The surface we set out to look at lay on the LOC555483 protein from Clupeocephala. It had a loop and neighboring strands rich in arginine and lysine, and beside them a patch of aromatic and small residues along a short helix.

Here is the target: MKVTIFLLMILKEVHANVQPQKNFDLQRFAGRWYRIGLAYDSPGFVPHRSKVTISMGTVEPQDNGNVNMTMWSLTSSGCKQKIYIYEKTSVSGVFNYYSTRHRRMKDVTVVETNYSEYAMVVKHKKMNKEYTQVSLYGRAKKLKADLMEKFRAYATALGFSKESILTPPTARNCPPKEASQSFIQVKAGY

And here is the starting design, a helical minibinder of 91 residues: DREVRRIEEEIHELVEELERALEELLKSGAPESEKRRMVRLYFEYENAFQEALDIYESGGLDREEHLAALRVLKGIFKALIEEARRIRRAA

This is the structural model for those sequences.
Amino acid sequence: MKVTIFLLMILKEVHANVQPQKNFDLQRFAGRWYRIGLAYDSPGFVPHRSKVTISMGTVEPQDNGNVNMTMWSLTSSGCKQKIYIYEKTSVSGVFNYYSTRHRRMKDVTVVETNYSEYAMVVKHKKMNKEYTQVSLYGRAKKLKADLMEKFRAYATALGFSKESILTPPTARNCPPKEASQSFIQVKAGY
Amino acid sequence: DREVRRIEEEIHELVEELERALEELLKSGAPESEKRRMVRLYFEYENAFQEALDIYESGGLDREEHLAALRVLKGIFKALIEEARRIRRAA
């Protein structure tokens, strides 16, 4: 046990060089985000890169600083909704959640955001030296070229190859119309 | 999907069993090179399992592709458990 703990601690320390957004403001981060960029270099993922499409998520802060995260993505079996509870940590802009399928804690760091346009988010895997995923989020389904290049540069600096950095196409009918319409139908009265 | 969840659960249990077998191997007098090799293999294949779960969740694998990958991984974890125990017994 002690020797195994030392090996795991060594691997854990190698992940310490990703820093959260300074003075992260969860209330400003709330609302709708589209994942328009993804860096993920798992060898098993490479043959399936062309199947990835833009997904959409909604950040709903709770009073205790936790987040209800709702994600919509197109899969081989259709458009699926997934709901996560991101638990706050002692570090602002850093969250974790437990994945029951993986039986693992996942760490999520909001690395950089201007709240109104984009966010760069890193997901960590505690048992691996490498970051599992870098994501670029936009308030709209498209971002300015400068922000897209910032994302590519950031992912490249973290060691992701050009082939592992994706800007996938829009997914049709995901989320479903009913989910989208809940944000659109504000009746213009009087 | 019951069948997918059942085999995923079986693999999780095999991973826990392998972790216990590795703890015993690391305490033993086995050669350090064998200890390092088995720990490296554990991380490699546990990572492959976690990646398979990620890919399936993201829609990169259909059900049958996922089950095929899981069956391969299940056999690998069983073999690693046996190898860890064999090395410990030989020490």
């Amino acid at each position: 046990m002690k020797v195994t703990i030392f090996l795991l601690m060594i691997l854990k320390e190698v992940h310490a060089n990703v820093q959260p957004q300074k003075n992260f403001d969860l209330q400003r981060f709330a609302g709708r985000w589209y994942r328009i960029g993804l860096a993920y270099d798992s060898p098993g993922f490479v043959p399936h890169r062309s199947k990835v499409t833009i997904s959409m998520g909604t950040v709903e802060p709770q009073d205790n600083g936790n987040v209800n995260m709702t994600m919509w993505s197109l899969t081989s079996s259709g458009c699926k909704q997934k709901i996560y509870i991101y638990e706050k940590t002692s570090v602002s802009g850093v969250f974790n959640y437990y994945s029951t399928r993986h039986r693992r804690m996942k760490d999520v760091t909001v690395v950089e955001t201007n709240y109104s346009e984009y966010a760069m988010v890193v997901k960590h895997k505690k048992m691996n030296k490498e970051y599992t995923q870098v994501s670029l989020y936009g308030r709209a389904k498209k971002l300015k070229a400068d922000l897209m290049e910032k994302f590519r540069a950031y992912a490249t600096a973290l060691g992701f190859s050009k082939e592992s950095i994706l800007t996938p196409p829009t997914a049709r009918n995901c989320p479903p119309k009913e989910a989208s319409q809940s944000f659109i139908q504000v009746k213009a009265g009087y | 999907d019951r069948e997918v969840r059942r085999i995923e659960e079986e693999i999780h249990e095999l991973v826990e069993e392998l972790e216990r077998a590795l703890e015993e191997l690391l305490k033993s007098g086995a050669p350090e090179s064998e200890k390092r090799r088995m720990v490296r293999l554990y991380f490699e294949y546990e990572n492959a399992f976690q990646e398979a779960l990620d890919i399936y969740e993201s829609g990169g694998l259909d059900r049958e592709e996922h089950l095929a990958a899981l069956r391969v991984l299940k056999g690998i974890f069983k073999a690693l458990i046996e190898e860890a125990r064999r090395i410990r017994r030989a020490a």

The binder's first helix ran past the target's R101 to R104, while its second reached across to the target's Y40, F45 and K82. All structures and effects here were computed, with none measured by experiment. Swaps always refer to binder residues, and each design was compared with its parent, the best design up to that point.

## Design 1

Swapping in I55S, E57Q and G59L left a weaker predicted binder. In the parent, binder I55 rested against target G44 and F45, binder E57 formed a salt bridge with target R101, and binder G59 only grazed the surface. The variant could not be placed reliably. Losing hydrophobic bulk or charge may have hurt, but the swaps were not separated.

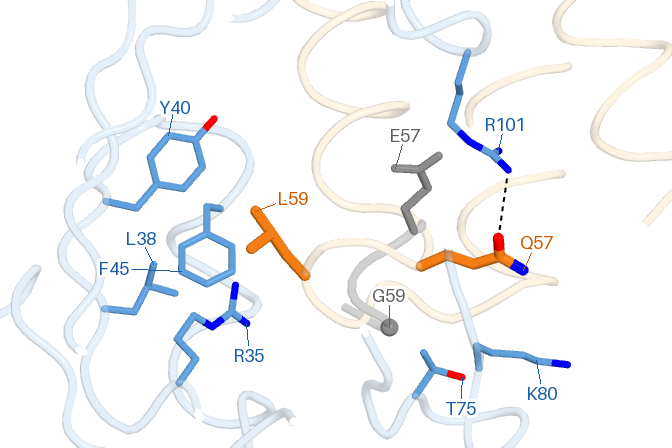
E57Q and G59L near target F45, T75 and R101, with old side chains gray, new ones orange and target residues blue. The close-ups each come from a single predicted structure, whose polar contacts are dashed; only those that persist from model to model count as bonds in the text.

## Design 2

The I55H mutant was classified as neutral for predicted affinity, so the parent stayed. Histidine kept the packing against target G44 and F45, added Y40 and hydrogen-bonded to S42. Elsewhere, binder E19 lost its salt bridge to target R104, so gains and losses may have cancelled.

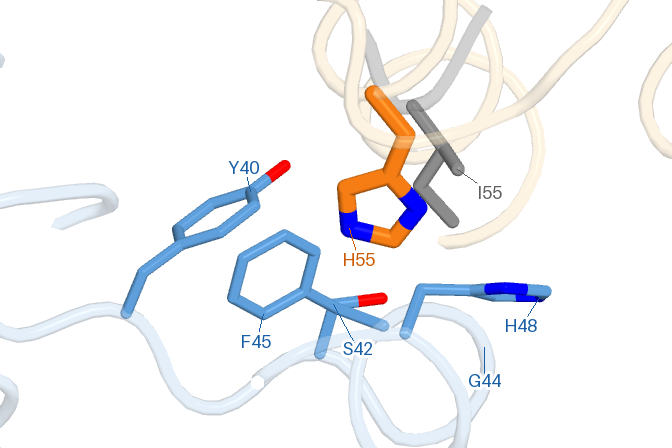
I55H among target Y40, S42, G44 and F45.

## Design 3

The computed binding call for E9N, E13D and E19L was a gain, and this became the parent. Binder N9 hydrogen-bonded to target R103, which the glutamate had hardly reached, and binder D13 kept its salt bridge there. Yet L19 gave up the bridge to target R104, and binder E16 lost its own to R103. The contacts did not clearly explain the gain.

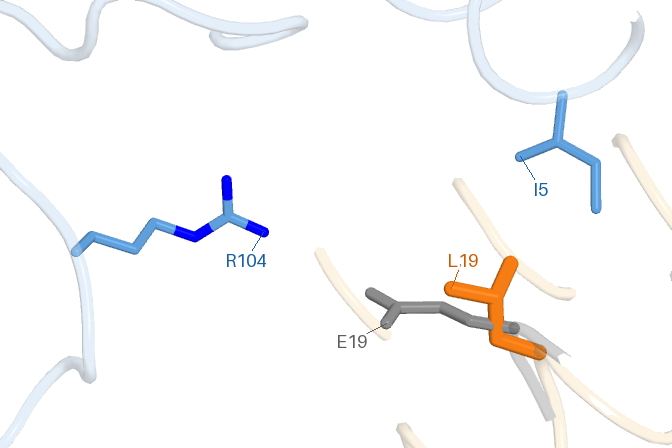
E19L beside target I5 and R104.

## Design 4

So here was the deal with L19G, L53M and D54L: the variant was predicted to bind worse. Binder position 19 still had no stable partner, and M53 lay against target R101 and H102 as leucine had. Binder L54 touched target Y40 but gave up aspartate's hydrogen bond to H102 and salt bridge to K106, a plausible though unisolated cause.

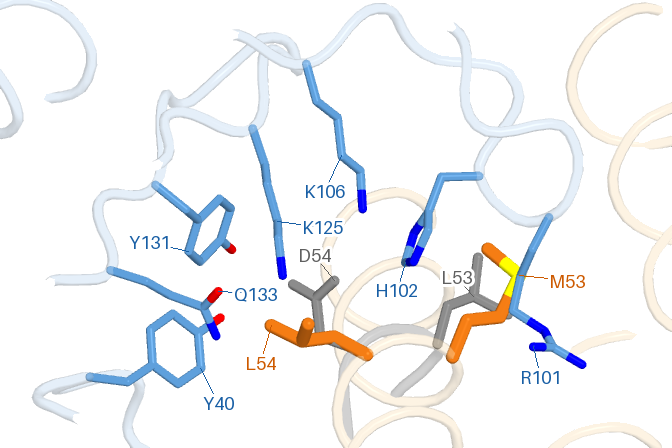
D54L and L53M with target Y40, R101, H102 and K106.

## Design 5

Swapping in E8Y, L19W and G59K left a far weaker binder in the prediction, with no dependable placement. Binder E8 had paired with target R101, whereas L19 and G59 had offered little contact. Removing an acid and adding a lysine probably suited this basic surface poorly, though the bulky tryptophan could also have mattered.

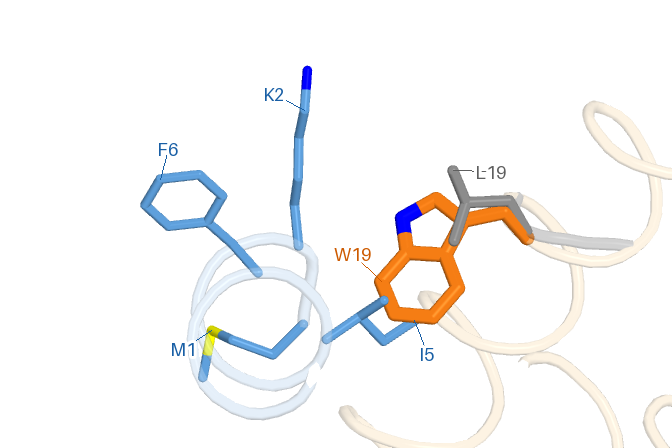
L19W laid onto the parent's pose, near target M1, K2, I5 and F6.

## Design 6

For K27E, the predicted classification was affinity-neutral. The binder's lysine had just brushed target M1, and the glutamate just brushed target K2. So little contact probably left the charge reversal little to act on.

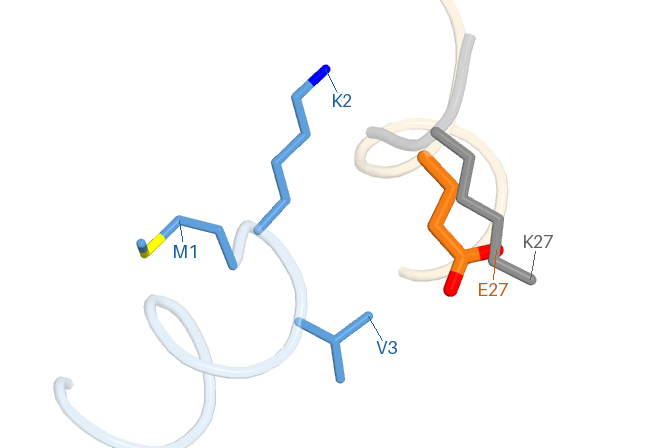
K27E near target M1, K2 and V3.

## Design 7

The modelled binding call for K27R, Q50H and E51D was essentially no change. Binder R27 found no lasting contact. H50 hydrogen-bonded to target H102 and R104, where glutamine had bonded to the H102 backbone. Binder D51 kept the bond to target S42 and added one to Y40. These alternative polar contacts brought no evident advantage, and the parent stayed.

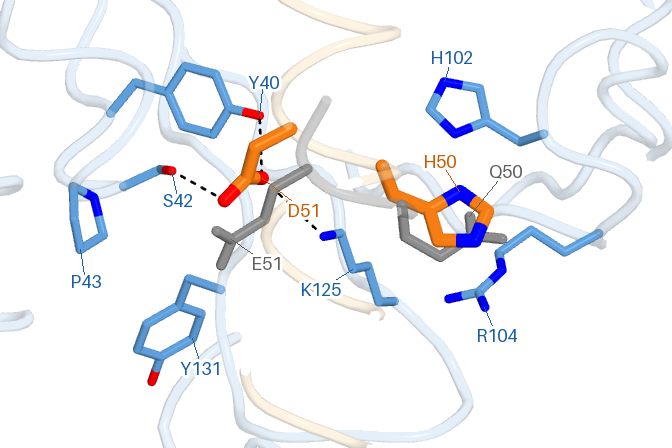
E51D and Q50H with target Y40, S42, H102 and R104.

## Design 8

Here was the deal with K27L: it was expected to bind about the same. Leucine settled against target M1, which lysine had only skimmed, but that extra packing apparently counted for little. The swap was not kept.

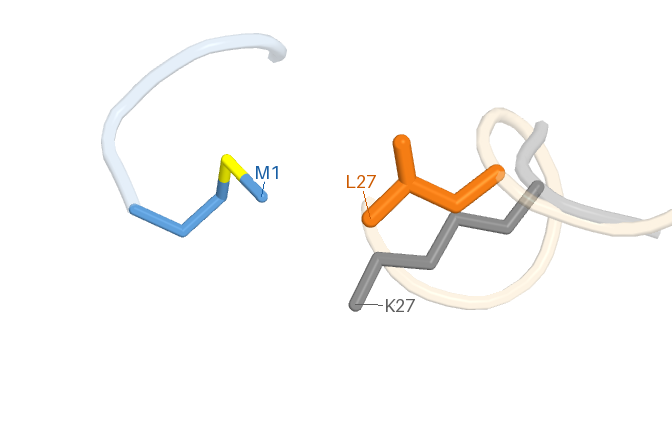
K27L beside target M1.

## Design 9

Putting in L22R, V39R and E46Q made the predicted binding far weaker, and no trustworthy complex emerged. Binder E46 had formed a salt bridge with target R104, which glutamine could not replace. Binder L22 and V39 had no regular target contact, so arginines there might instead have disturbed the binder's own fold.

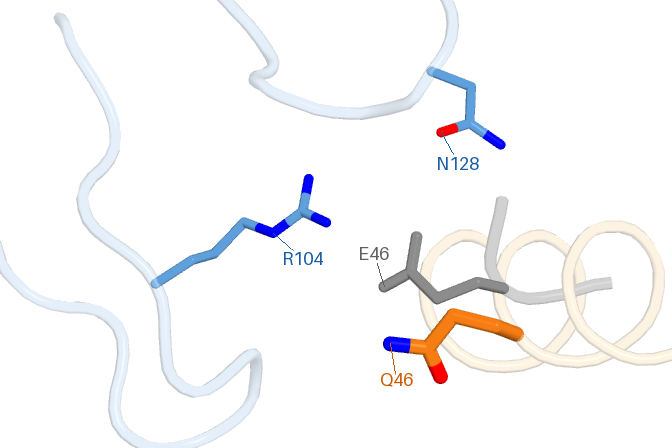
E46Q near target R104 and N128.

## Design 10

The D54E mutant was classified as strongly affinity-enhancing in the prediction, and it became the parent. Aspartate had engaged target H102 and K106. Glutamate, one carbon longer, hydrogen-bonded to target H102 and Q133, leaned on Y40 and formed a salt bridge with K123.

The binder also shifted. Its E16 regained target R103, its E51 bonded to target Y40, and its E57 traded a salt bridge with target R101 for a hydrogen bond to Y84. The same charge with more reach seemed to fit this site better.

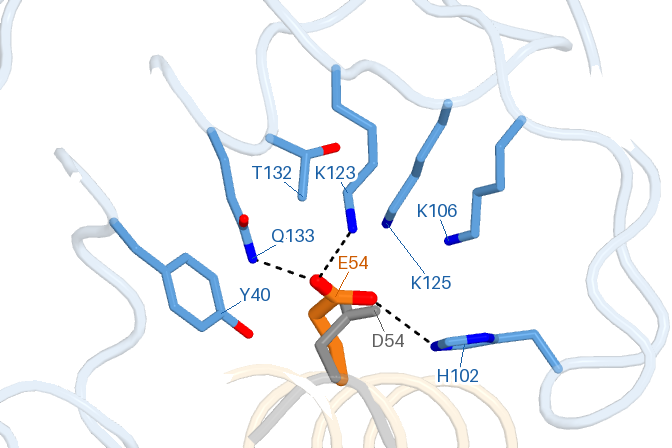
D54E among target Y40, H102, K106, K123 and Q133.

## Design 11

The computed call for V4L, E16G and E51L was a large loss of binding. Binder position 4 had little contact either way. G16 lost the salt bridge to target R103, and glycine tends to loosen helices. Binder L51 exchanged hydrogen bonds to target Y40 and S42 for packing against S42, G44 and F45. The binder moved, and its E54 lost target K123, so several changes could have contributed.

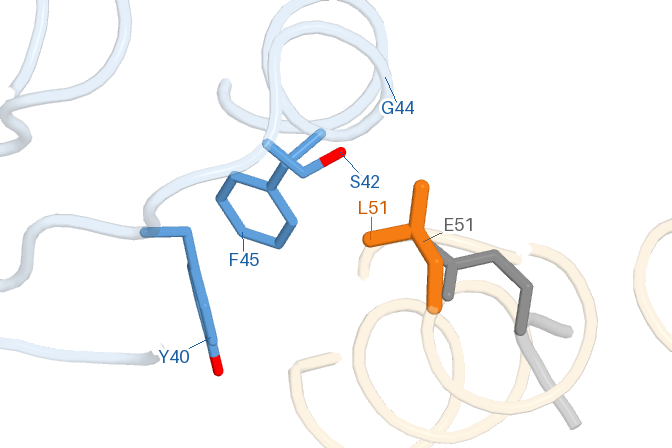
E51L with target Y40, S42, G44 and F45.

## Design 12

So here was the deal with H12T: it was predicted to bind far worse. Binder H12 had hydrogen-bonded to the backbone of target R101 while nestling against H102 and R103. The variant's position was too uncertain to read contacts from, but threonine was probably too short to do both jobs.

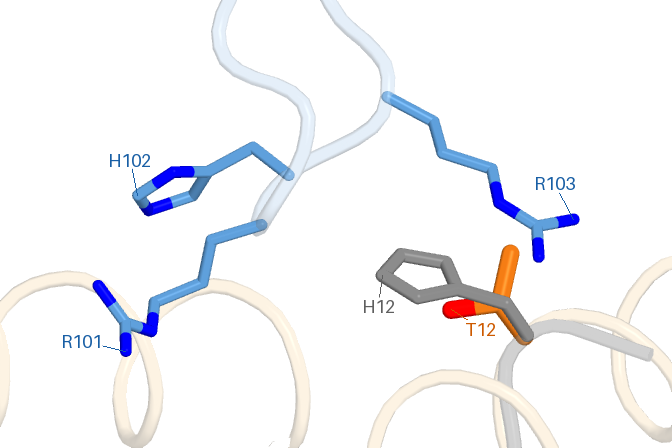
H12T beside target R101, H102 and R103.

## Design 13

Swapping in R5Q, E51L and D62N left a far weaker predicted binder, in a shifted position. Binder Q5 lost arginine's hydrogen bond to target T100, and position 62 remained marginal. Binder L51 still touched target S42 but lost the bonds to it and Y40. This second appearance made E51L a suspect, although it was not tested alone.

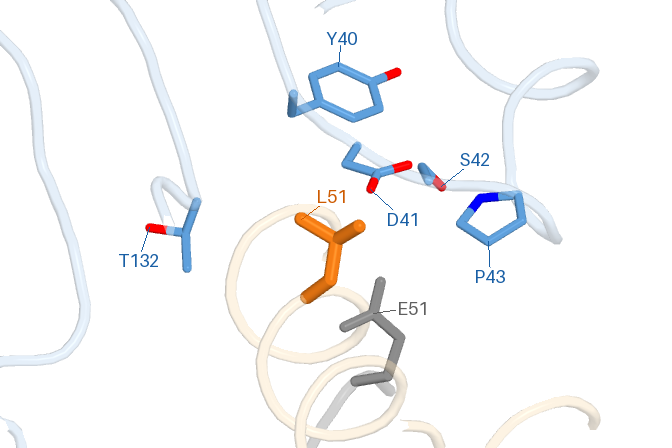
E51L near target Y40, D41, S42 and P43.

## Design 14

For S58L, the predicted classification was affinity-enhancing, and the swap was carried forward. Serine had touched target Y40 and F45 and hydrogen-bonded to Q133. Leucine gave up that bond but reached target L38 as well as both rings, suggesting that filling this hydrophobic patch was worth more. Nearby, binder E51 moved a hydrogen bond from target Y40 to the G44 backbone.

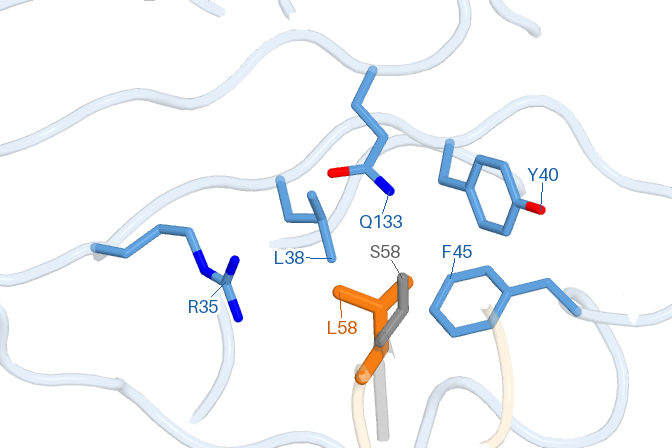
S58L among target L38, Y40, F45 and Q133.

## Design 15

The modelled binding call for L58Y was a loss. Tyrosine lay against target R35 and abandoned leucine's contacts with L38, Y40 and F45. The ring was presumably too large or rigid for the space leucine had filled.

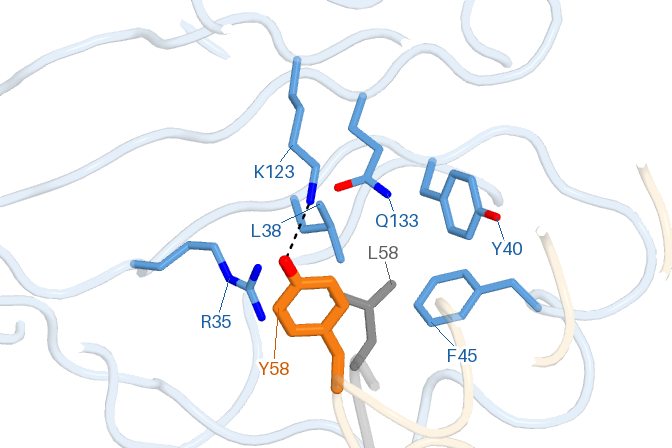
L58Y with target R35, L38, Y40 and F45.

## Design 16

And the deal with E54Y was that it was predicted to bind worse. Tyrosine kept contact with target Y40 and a hydrogen bond to Q133. It lost the bond to target H102 and the salt bridge, which in this parent went to K106. As with leucine here, packing seemed a poor substitute for charge.

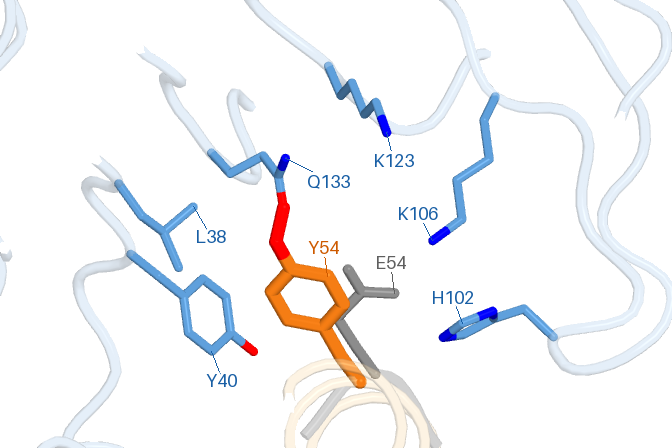
E54Y among target Y40, H102, K106 and Q133.

## What the target asked for

Design 14 was the best overall, with far better predicted binding than the start. It carried E9N, E13D, E19L, D54E and S58L.

Its sequence was: DREVRRIENEIHDLVEELLRALEELLKSGAPESEKRRMVRLYFEYENAFQEALEIYELGGLDREEHLAALRVLKGIFKALIEEARRIRRAA

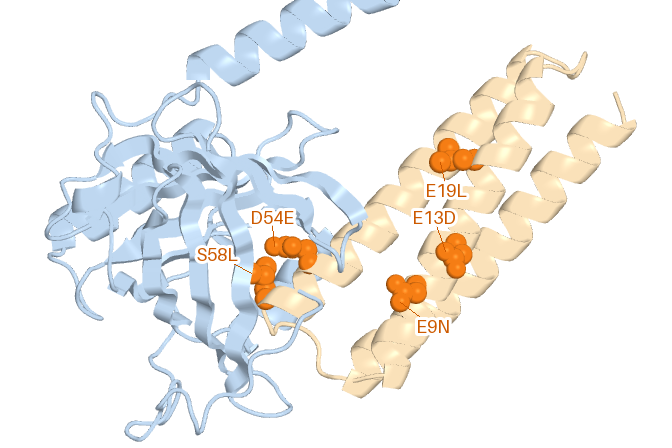
The whole final complex, with the target pale blue, the binder pale orange and side chains that differ from the start as orange spheres.

The predictions favored a binder that met this basic surface with acids and covered its hydrophobic patch snugly. Single swaps gave the clearest evidence: histidine at binder position 12 against target R101 to R103, glutamate at 54 reaching target H102, Q133 and a lysine, and leucine at 58 over target L38, Y40 and F45.

Less directly, combined swaps favored keeping acids at binder positions 8, 16, 46 and 57, and a hydrogen-bonding side chain at 51 for target S42. Binder position 55 accepted isoleucine or histidine, while changes at 27 made little difference. The things to avoid, by these predictions, were threonine at 12, an uncharged residue at 54, tyrosine at 58 and, more tentatively, leucine at 51.